The target is a peptidase C39 domain-containing protein from the DPANN group.

Target sequence: MKEFQVTPQEKYDFCVCSVLQAILRNYNINLSQEEISKNLMPGKNGGHMIDDASIGNFLFSNGFKYEHYFWNQTPFNEPDSLLEEMDKNEGFVGINKHVYILRNFKDPDLEMIDPVNGEVIRKSIFDVLKEMHEKDGGFGLIKKL

Starting binder sequence: SARGALARLARRLARARSMSEKFEILEQMGDVLVAEVERRRGGGRSPEEKERLNGAFAWRAWRVFASLPEEQRQNSERVAELILELVD

Co-folded model of the target and the binder:
Amino acid sequence: MKEFQVTPQEKYDFCVCSVLQAILRNYNINLSQEEISKNLMPGKNGGHMIDDASIGNFLFSNGFKYEHYFWNQTPFNEPDSLLEEMDKNEGFVGINKHVYILRNFKDPDLEMIDPVNGEVIRKSIFDVLKEMHEKDGGFGLIKKL
Amino acid sequence: SARGALARLARRLARARSMSEKFEILEQMGDVLVAEVERRRGGGRSPEEKERLNGAFAWRAWRVFASLPEEQRQNSERVAELILELVD
């Protein structure tokens, strides 16, 4: 079971910063949410809070590969393989302009952590995918290089 | 019958062109499977319990379907048979 030391998001739009902070902490990379935010750009593609290229560049500079999958992309049609990859590595789940740390993939459920308050949330995978479709969202896969 | 309903849904799933169609069909498959559980083992489940069971069935039905080679996905009766086994 993965464990995360989560600092609640410090600003209303810092969910990504809190998620990345918690993930990087497990690799002894300790950055404040403000420091992380300086490397990130607002999203340009409607419905996305933070630009995925900026997340990718930031993570690459810290020794990680980042892949983002919108709910309607090809890997999304085979979600169990993506979820297995995220479970073996690191990842986050995006729904309705908010992101959650993926804590555990335990079919038929996902366990996620909400950066607002550090709360563990358990939802069925079907419901998560349905919400992503209805409210926009996707997955972030983060692999240590 | 549950099998017949699942076969019709499996045919629709094989033809579905959008994720919206797939979610709708899988949710309906989940409903059929929940009803079959209630027929075999009794009802009395809360709305929350039924919703959770539906979600689990919809997901697992998708996994059954998606694991099949394309040729086998077109055999709606066989797909229905495999999906109905989820009730066991």

All structures and binding effects described here are computed predictions, and none has been measured.

## Candidate 1: Ala58 to Met

Ala58, in the binder's third helix, rests against the target's Phe126. Can Ala58 to Met be regarded as beneficial for engaging the target?

No, it is predicted to be very detrimental, and the starting design remains the baseline. The variant cannot be placed on the target reliably. Methionine may need more room than Phe126 leaves.

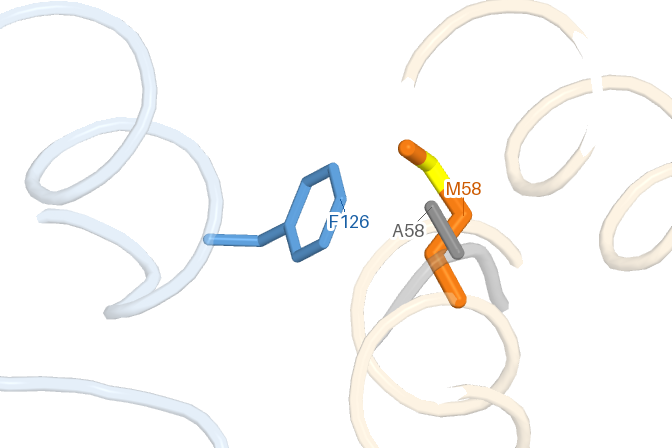
Ala58 to Met beside the target's Phe126, with the old side chain gray, the new one orange and target residues blue. Only one of the repeated predictions is pictured each time, with dashes for its possible hydrogen bonds; the description keeps to bonds found in a majority of the models.

## Candidate 2: Arg63 to Phe

Arg63, also in the third helix, forms salt bridges with the target's Asp80 and Asp107. Which binds more strongly, Arg63 to Phe or the baseline?

The baseline does, by prediction. The variant's position on the target is uncertain, but a neutral ring cannot pair with two carboxylates as arginine does, which probably explains the loss.

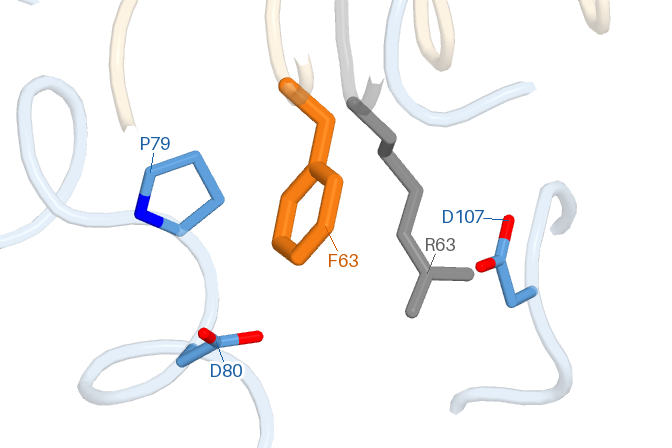
Arg63 to Phe, with the target's Pro79, Asp80 and Asp107.

## Candidate 3: Phe23 to Ser

In the binder's second helix, Phe23 lies against the target's Phe126, Leu129, Lys130 and His133. Could Phe23 to Ser boost affinity?

No, it is expected to reduce binding, and no dependable arrangement emerges. Small, polar serine probably leaves this largely nonpolar patch uncovered.

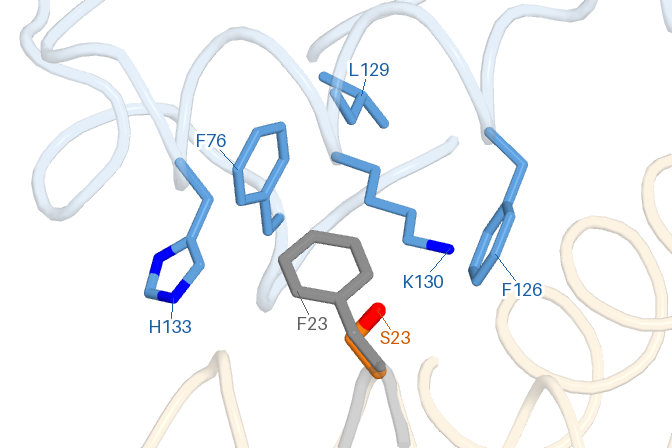
Phe23 to Ser, with the target's Phe76, Phe126, Leu129, Lys130 and His133.

## Candidate 4: Arg63 to Tyr

Does Arg63 to Tyr, at the residue that bridges the target's Asp80 and Asp107, reduce the binder's hold?

Yes, the predicted hold is reduced, and the binding geometry is unclear. Tyrosine can donate a hydrogen bond, but that seems a poor substitute for a positive charge between two acidic residues.

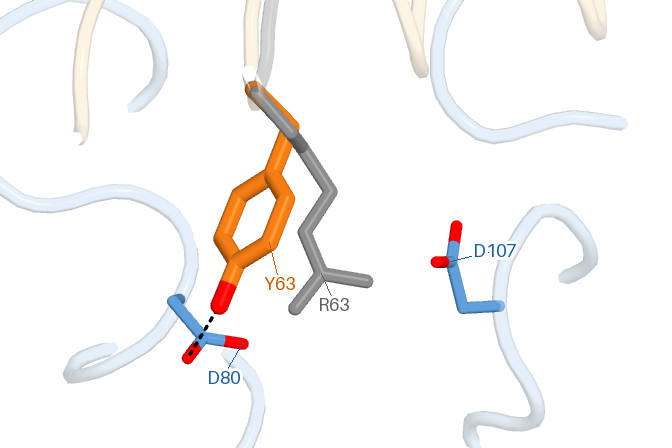
Arg63 to Tyr, with the target's Asp80 and Asp107.

## Candidate 5: Phe23 to Pro

Is Phe23 to Pro beneficial, at the position facing the target's Phe126, Leu129, Lys130 and His133?

No, it is computed to be highly detrimental, with no trustworthy placement. Proline offers less surface and lacks the backbone hydrogen that helices rely on, so it may both thin the contact and distort the second helix.

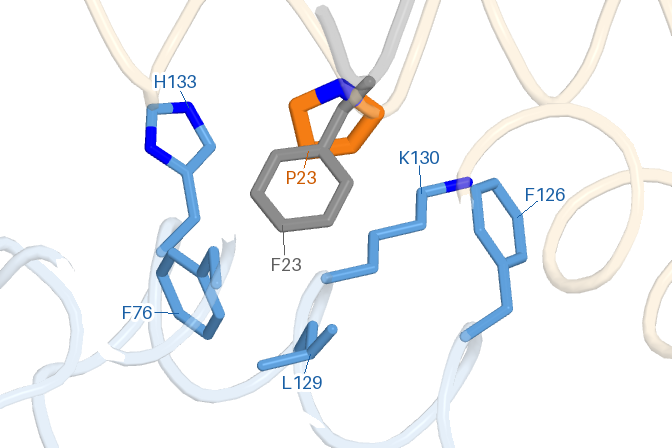
Phe23 to Pro, with the target's Phe76, Phe126, Leu129, Lys130 and His133.

## Candidate 6: Trp59 to Arg

Trp59, in the third helix, contacts the target's Pro79, Pro108, Ile125 and Leu129 and hydrogen-bonds to Asp107. Which binds better, Trp59 to Arg or the baseline?

The baseline is predicted to be stronger, and the variant finds no convincing fit. Arginine could in principle pair with Asp107, but it is probably ill suited to the nonpolar surface that the broad indole ring covers.

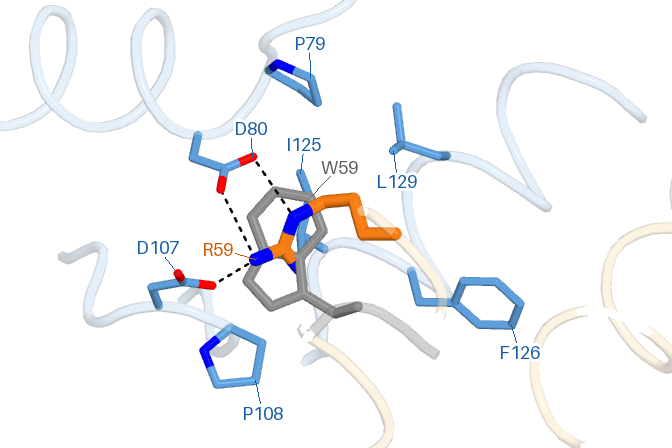
Trp59 to Arg, with the target's Pro79, Asp80, Asp107, Pro108, Ile125, Phe126 and Leu129.

## Candidate 7: Ala58 to Ile

Could Ala58 to Ile, where the binder's methyl group meets the target's Phe126, strengthen binding?

No, modelled binding falls, and the complex is poorly defined. Isoleucine is nonpolar like Phe126, but its branched bulk probably crowds the ring.

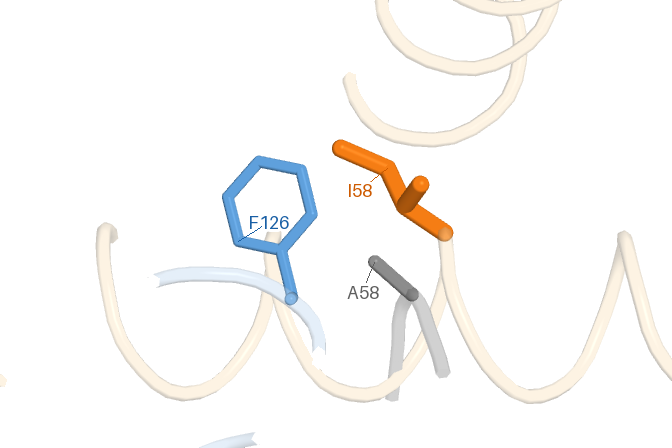
Ala58 to Ile, beside the target's Phe126.

## Candidate 8: Arg52 to Thr

Arg52, in the third helix, forms a salt bridge with the target's Asp109 but also sits near the like-charged Arg122. Does Arg52 to Thr loosen the hold?

No, the predicted hold is about the same, and the baseline keeps its arginine. Threonine makes no consistent contact with the target. Losing an attraction and a repulsion together may cancel out, or the position may simply contribute little.

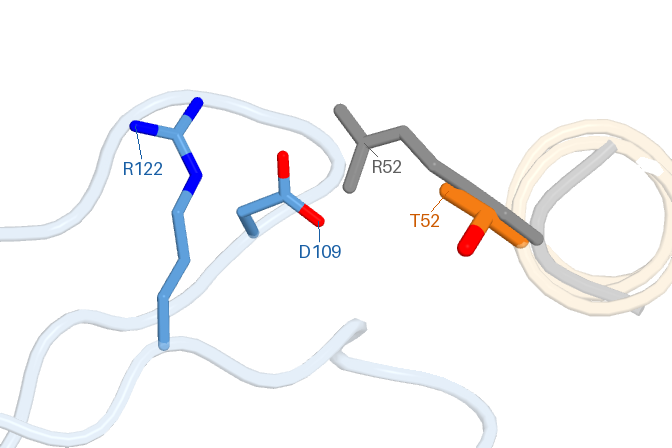
Arg52 to Thr, with the target's Asp109 and Arg122.

## Candidate 9: Trp62 to Leu

Trp62, in the third helix, only grazes the target's Asn77 and Pro79. Can Trp62 to Leu be considered helpful?

Yes, it is predicted to be beneficial, and this candidate becomes the baseline. Leu62 settles against the target's Phe76, as does the binder's Lys22, while Arg52 is no longer close to the target's Arg122. The smaller side chain may let both helices close around Phe76.

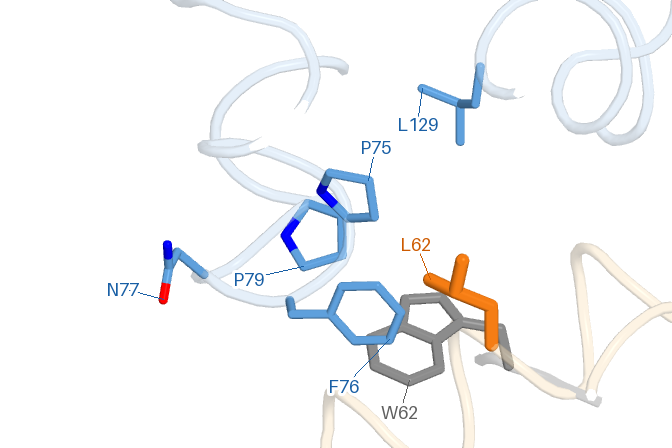
Trp62 to Leu, with the target's Pro75, Phe76, Asn77, Pro79 and Leu129.

## Candidate 10: Phe23 to Glu

Phe23 still covers the target's Phe126, Leu129, Lys130 and His133. Which binds more strongly, Phe23 to Glu or the baseline?

The baseline, by a wide predicted margin. The variant has no reliable docking position. Although Lys130 offers an opposite charge, burying a carboxylate against Phe126 and Leu129 probably costs more than any pairing returns.

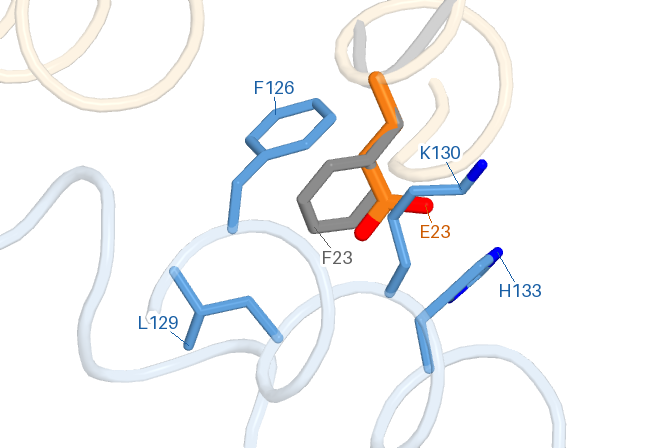
Phe23 to Glu, laid onto the earlier design's pose, with the target's Phe126, Leu129, Lys130 and His133.

## Candidate 11: Ala58 to Tyr

Could Ala58 to Tyr, directly against the target's Phe126, raise affinity?

No, binding is expected to drop sharply, and the model cannot settle on an arrangement. Aromatic rings can stack favorably, but there appears to be no space for another ring here.

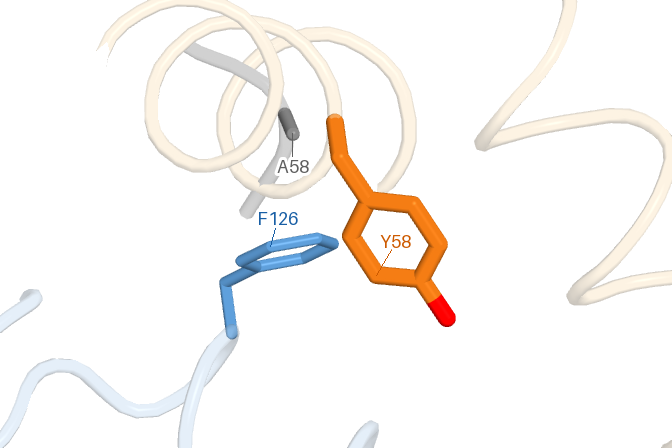
Ala58 to Tyr, beside the target's Phe126.

## Candidate 12: Phe23 to Leu

Does Phe23 to Leu, on the target patch formed by Phe126, Leu129, Lys130 and His133, weaken the hold?

No, the predicted hold becomes firmer, and Leu23 joins Leu62 in the baseline. Leucine keeps Phe126 and His133, gives up Leu129 and Lys130, and reaches Phe76. It is nonpolar and suits a helix, and its shape may fit among the target's rings better than a flat phenyl group.

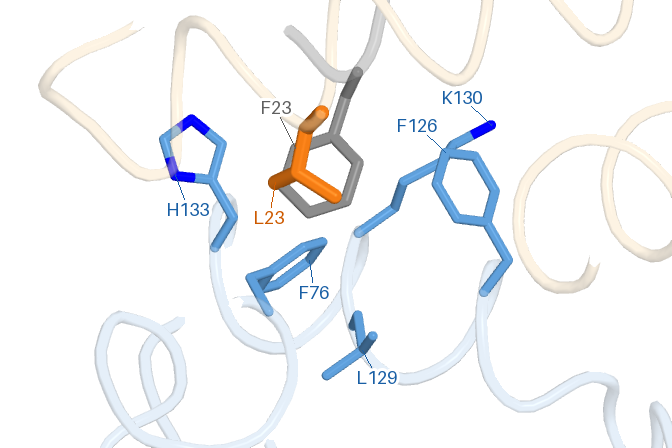
Phe23 to Leu, with the target's Phe76, Phe126, Leu129, Lys130 and His133.

## Candidate 13: Arg63 to Phe

In the present baseline, Arg63 leans on the target's Pro79 as well as pairing with Asp80 and Asp107. Is Arg63 to Phe beneficial in this setting?

No, it is predicted to be strongly detrimental, and again the placement is uncertain. Whatever a ring might gain against Pro79 apparently cannot make up for the salt bridges.

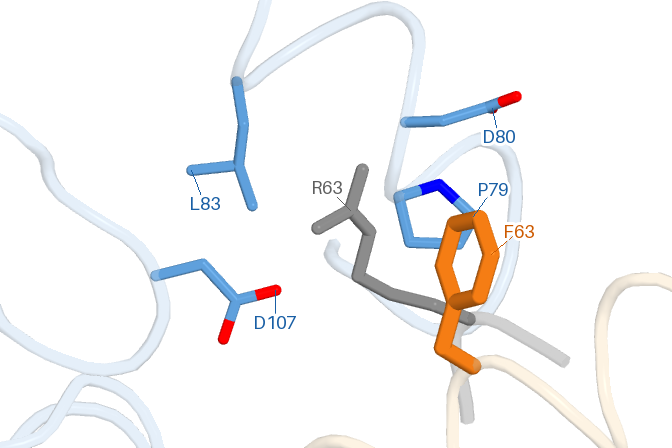
Arg63 to Phe, with the target's Pro79, Asp80, Leu83 and Asp107.

## Candidate 14: Gly55 to Ala

Gly55, in the third helix, only brushes the target's Ser124 and Phe126. Which binds more strongly, Gly55 to Ala or the baseline?

The variant is computed to be stronger, so Ala55 enters the baseline. Alanine touches Ser124, Phe126 and Asp127 only lightly. Elsewhere, the binder's Trp59 regains its hydrogen bond to Asp107, and Leu23 trades Phe76 for Trp71. The new methyl's own contacts explain little, but alanine favors helices more than glycine and may steady the turn leading to Trp59.

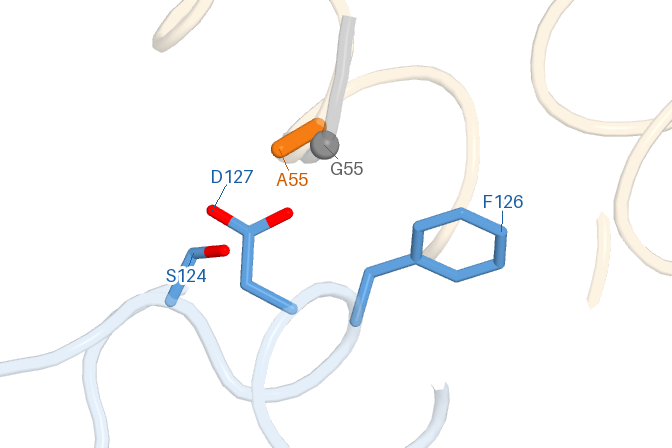
Gly55 to Ala, with the target's Ser124, Phe126 and Asp127.

## Candidate 15: Trp59 to Tyr

Trp59 now nestles among the target's Pro79, Leu83, Phe105, Ile125 and Leu129 and hydrogen-bonds to Asp107. Could Trp59 to Tyr improve binding?

No, predicted binding is much reduced. Tyrosine hydrogen-bonds to Asp80 and lies against Asp107, but keeps only Ile125 of the nonpolar partners. The binder's Arg63 presses against Asp80, while Lys22 and Leu26 lose Phe76 and Leu23 loses Trp71. A single ring seems unable to fill the pocket, and the binder may shift as a result.

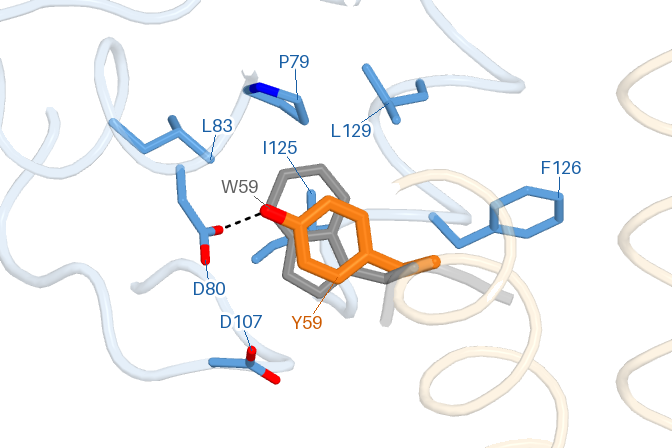
Trp59 to Tyr, with the target's Pro79, Asp80, Leu83, Asp107, Ile125, Phe126 and Leu129.

## Candidate 16: Ala58 to Leu

Ala58 still abuts the target's Phe126. Does Ala58 to Leu reduce the hold?

Yes, the modelled hold is greatly reduced, with no credible fit. Leucine suits helices well, so size is the likely problem, as with methionine, isoleucine and tyrosine.

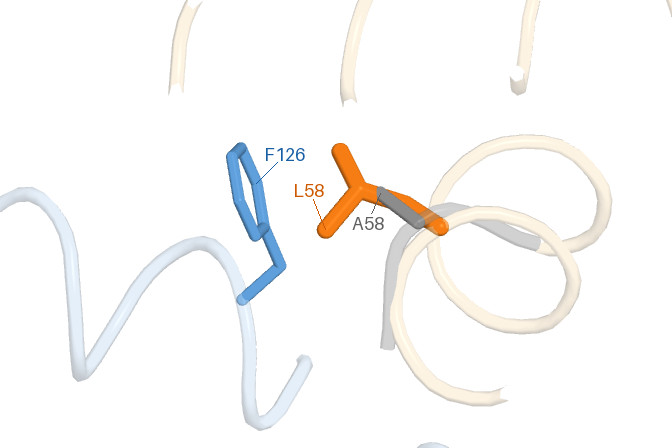
Ala58 to Leu, beside the target's Phe126.

## Candidate 17: Ala66 to Arg

Ala66, further along the third helix, sits on the target's Pro79. Does Ala66 to Arg help the binder engage?

No, it is predicted to be very harmful. Arginine does form a salt bridge with Asp80, hydrogen-bond to the backbone of Asn77 and lie along Asn77, Glu78 and Pro79. The binder's Ser20 also packs against His133, and Trp59 against Asp80. However, Lys22 and Leu26 come away from Phe76, and Leu23 from Trp71. The long side chain may tilt the binder, trading valuable nonpolar packing for polar contacts.

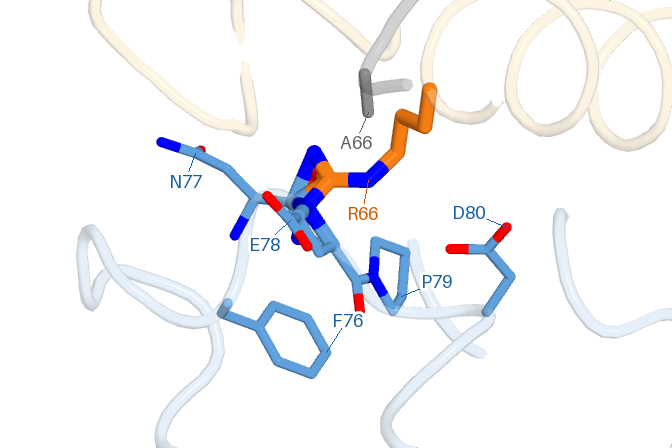
Ala66 to Arg, with the target's Phe76, Asn77, Glu78, Pro79 and Asp80.

## Candidate 18: Leu23 to His

Leu23 sits among the target's Trp71, Phe126 and His133. Which binds more strongly, Leu23 to His or the baseline?

The baseline is predicted to be far stronger, and the variant's placement is unresolved. Histidine is aromatic, but its polar nitrogens probably lack good partners in this patch.

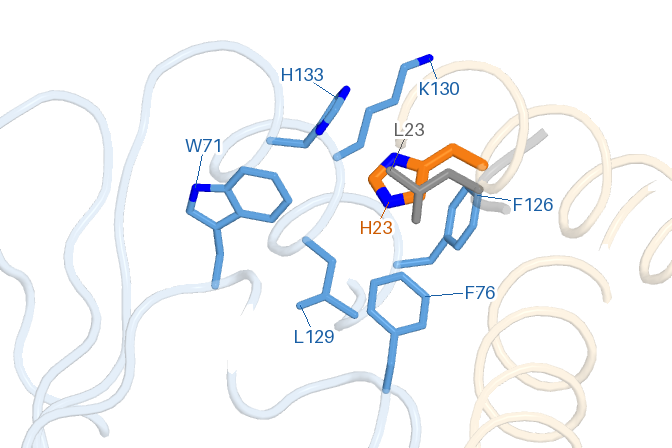
Leu23 to His, with the target's Trp71, Phe76, Phe126, Leu129, Lys130 and His133.

## What the target wants

The best design carries Trp62 to Leu, Phe23 to Leu and Gly55 to Ala. It is predicted to bind far better than the starting design, with a confidently modelled interface.

Final binder sequence: SARGALARLARRLARARSMSEKLEILEQMGDVLVAEVERRRGGGRSPEEKERLNAAFAWRALRVFASLPEEQRQNSERVAELILELVD

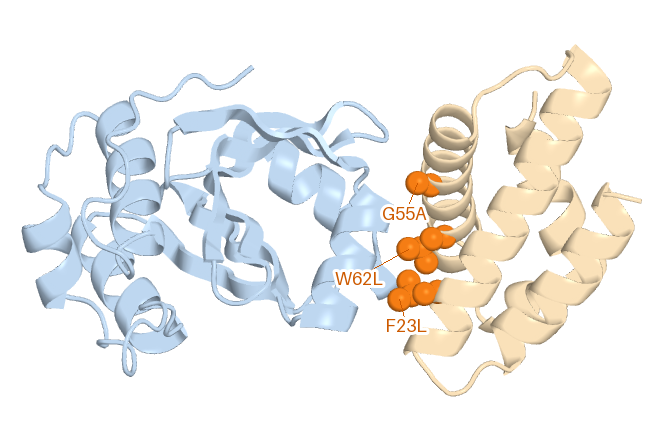
The whole final complex, with the target pale blue, the binder pale orange and the side chains that differ from the start as orange spheres.

The predictions favor nonpolar cover for the target's Trp71, Phe76 and Phe126, supplied by the binder's Met19, Leu23, Leu26 and Leu62 and the aliphatic stem of Lys22. Leucine does better than the original aromatic residue at both 23 and 62. Position 59 favors tryptophan, which fills a nonpolar pocket while hydrogen-bonding to the target's Asp107. Position 63 favors arginine, paired with the target's Asp80 and Asp107. Alanine is preferred at 55, 58 and 66, probably for helix stability at the first and close approach at the other two.

The binder's Ser20, Glu27 and Arg60 add polar links to the target's His133, Lys130 and Asp107 respectively, though no candidate tests them. Arg52 appears dispensable.

The predictions argue against bulk at 58, polar residues or proline at 23, arginine or tyrosine at 59, neutral rings at 63 and arginine at 66. They also suggest that a new salt bridge or hydrogen bond is a poor bargain when it comes with lost packing on the target's Trp71 and Phe76.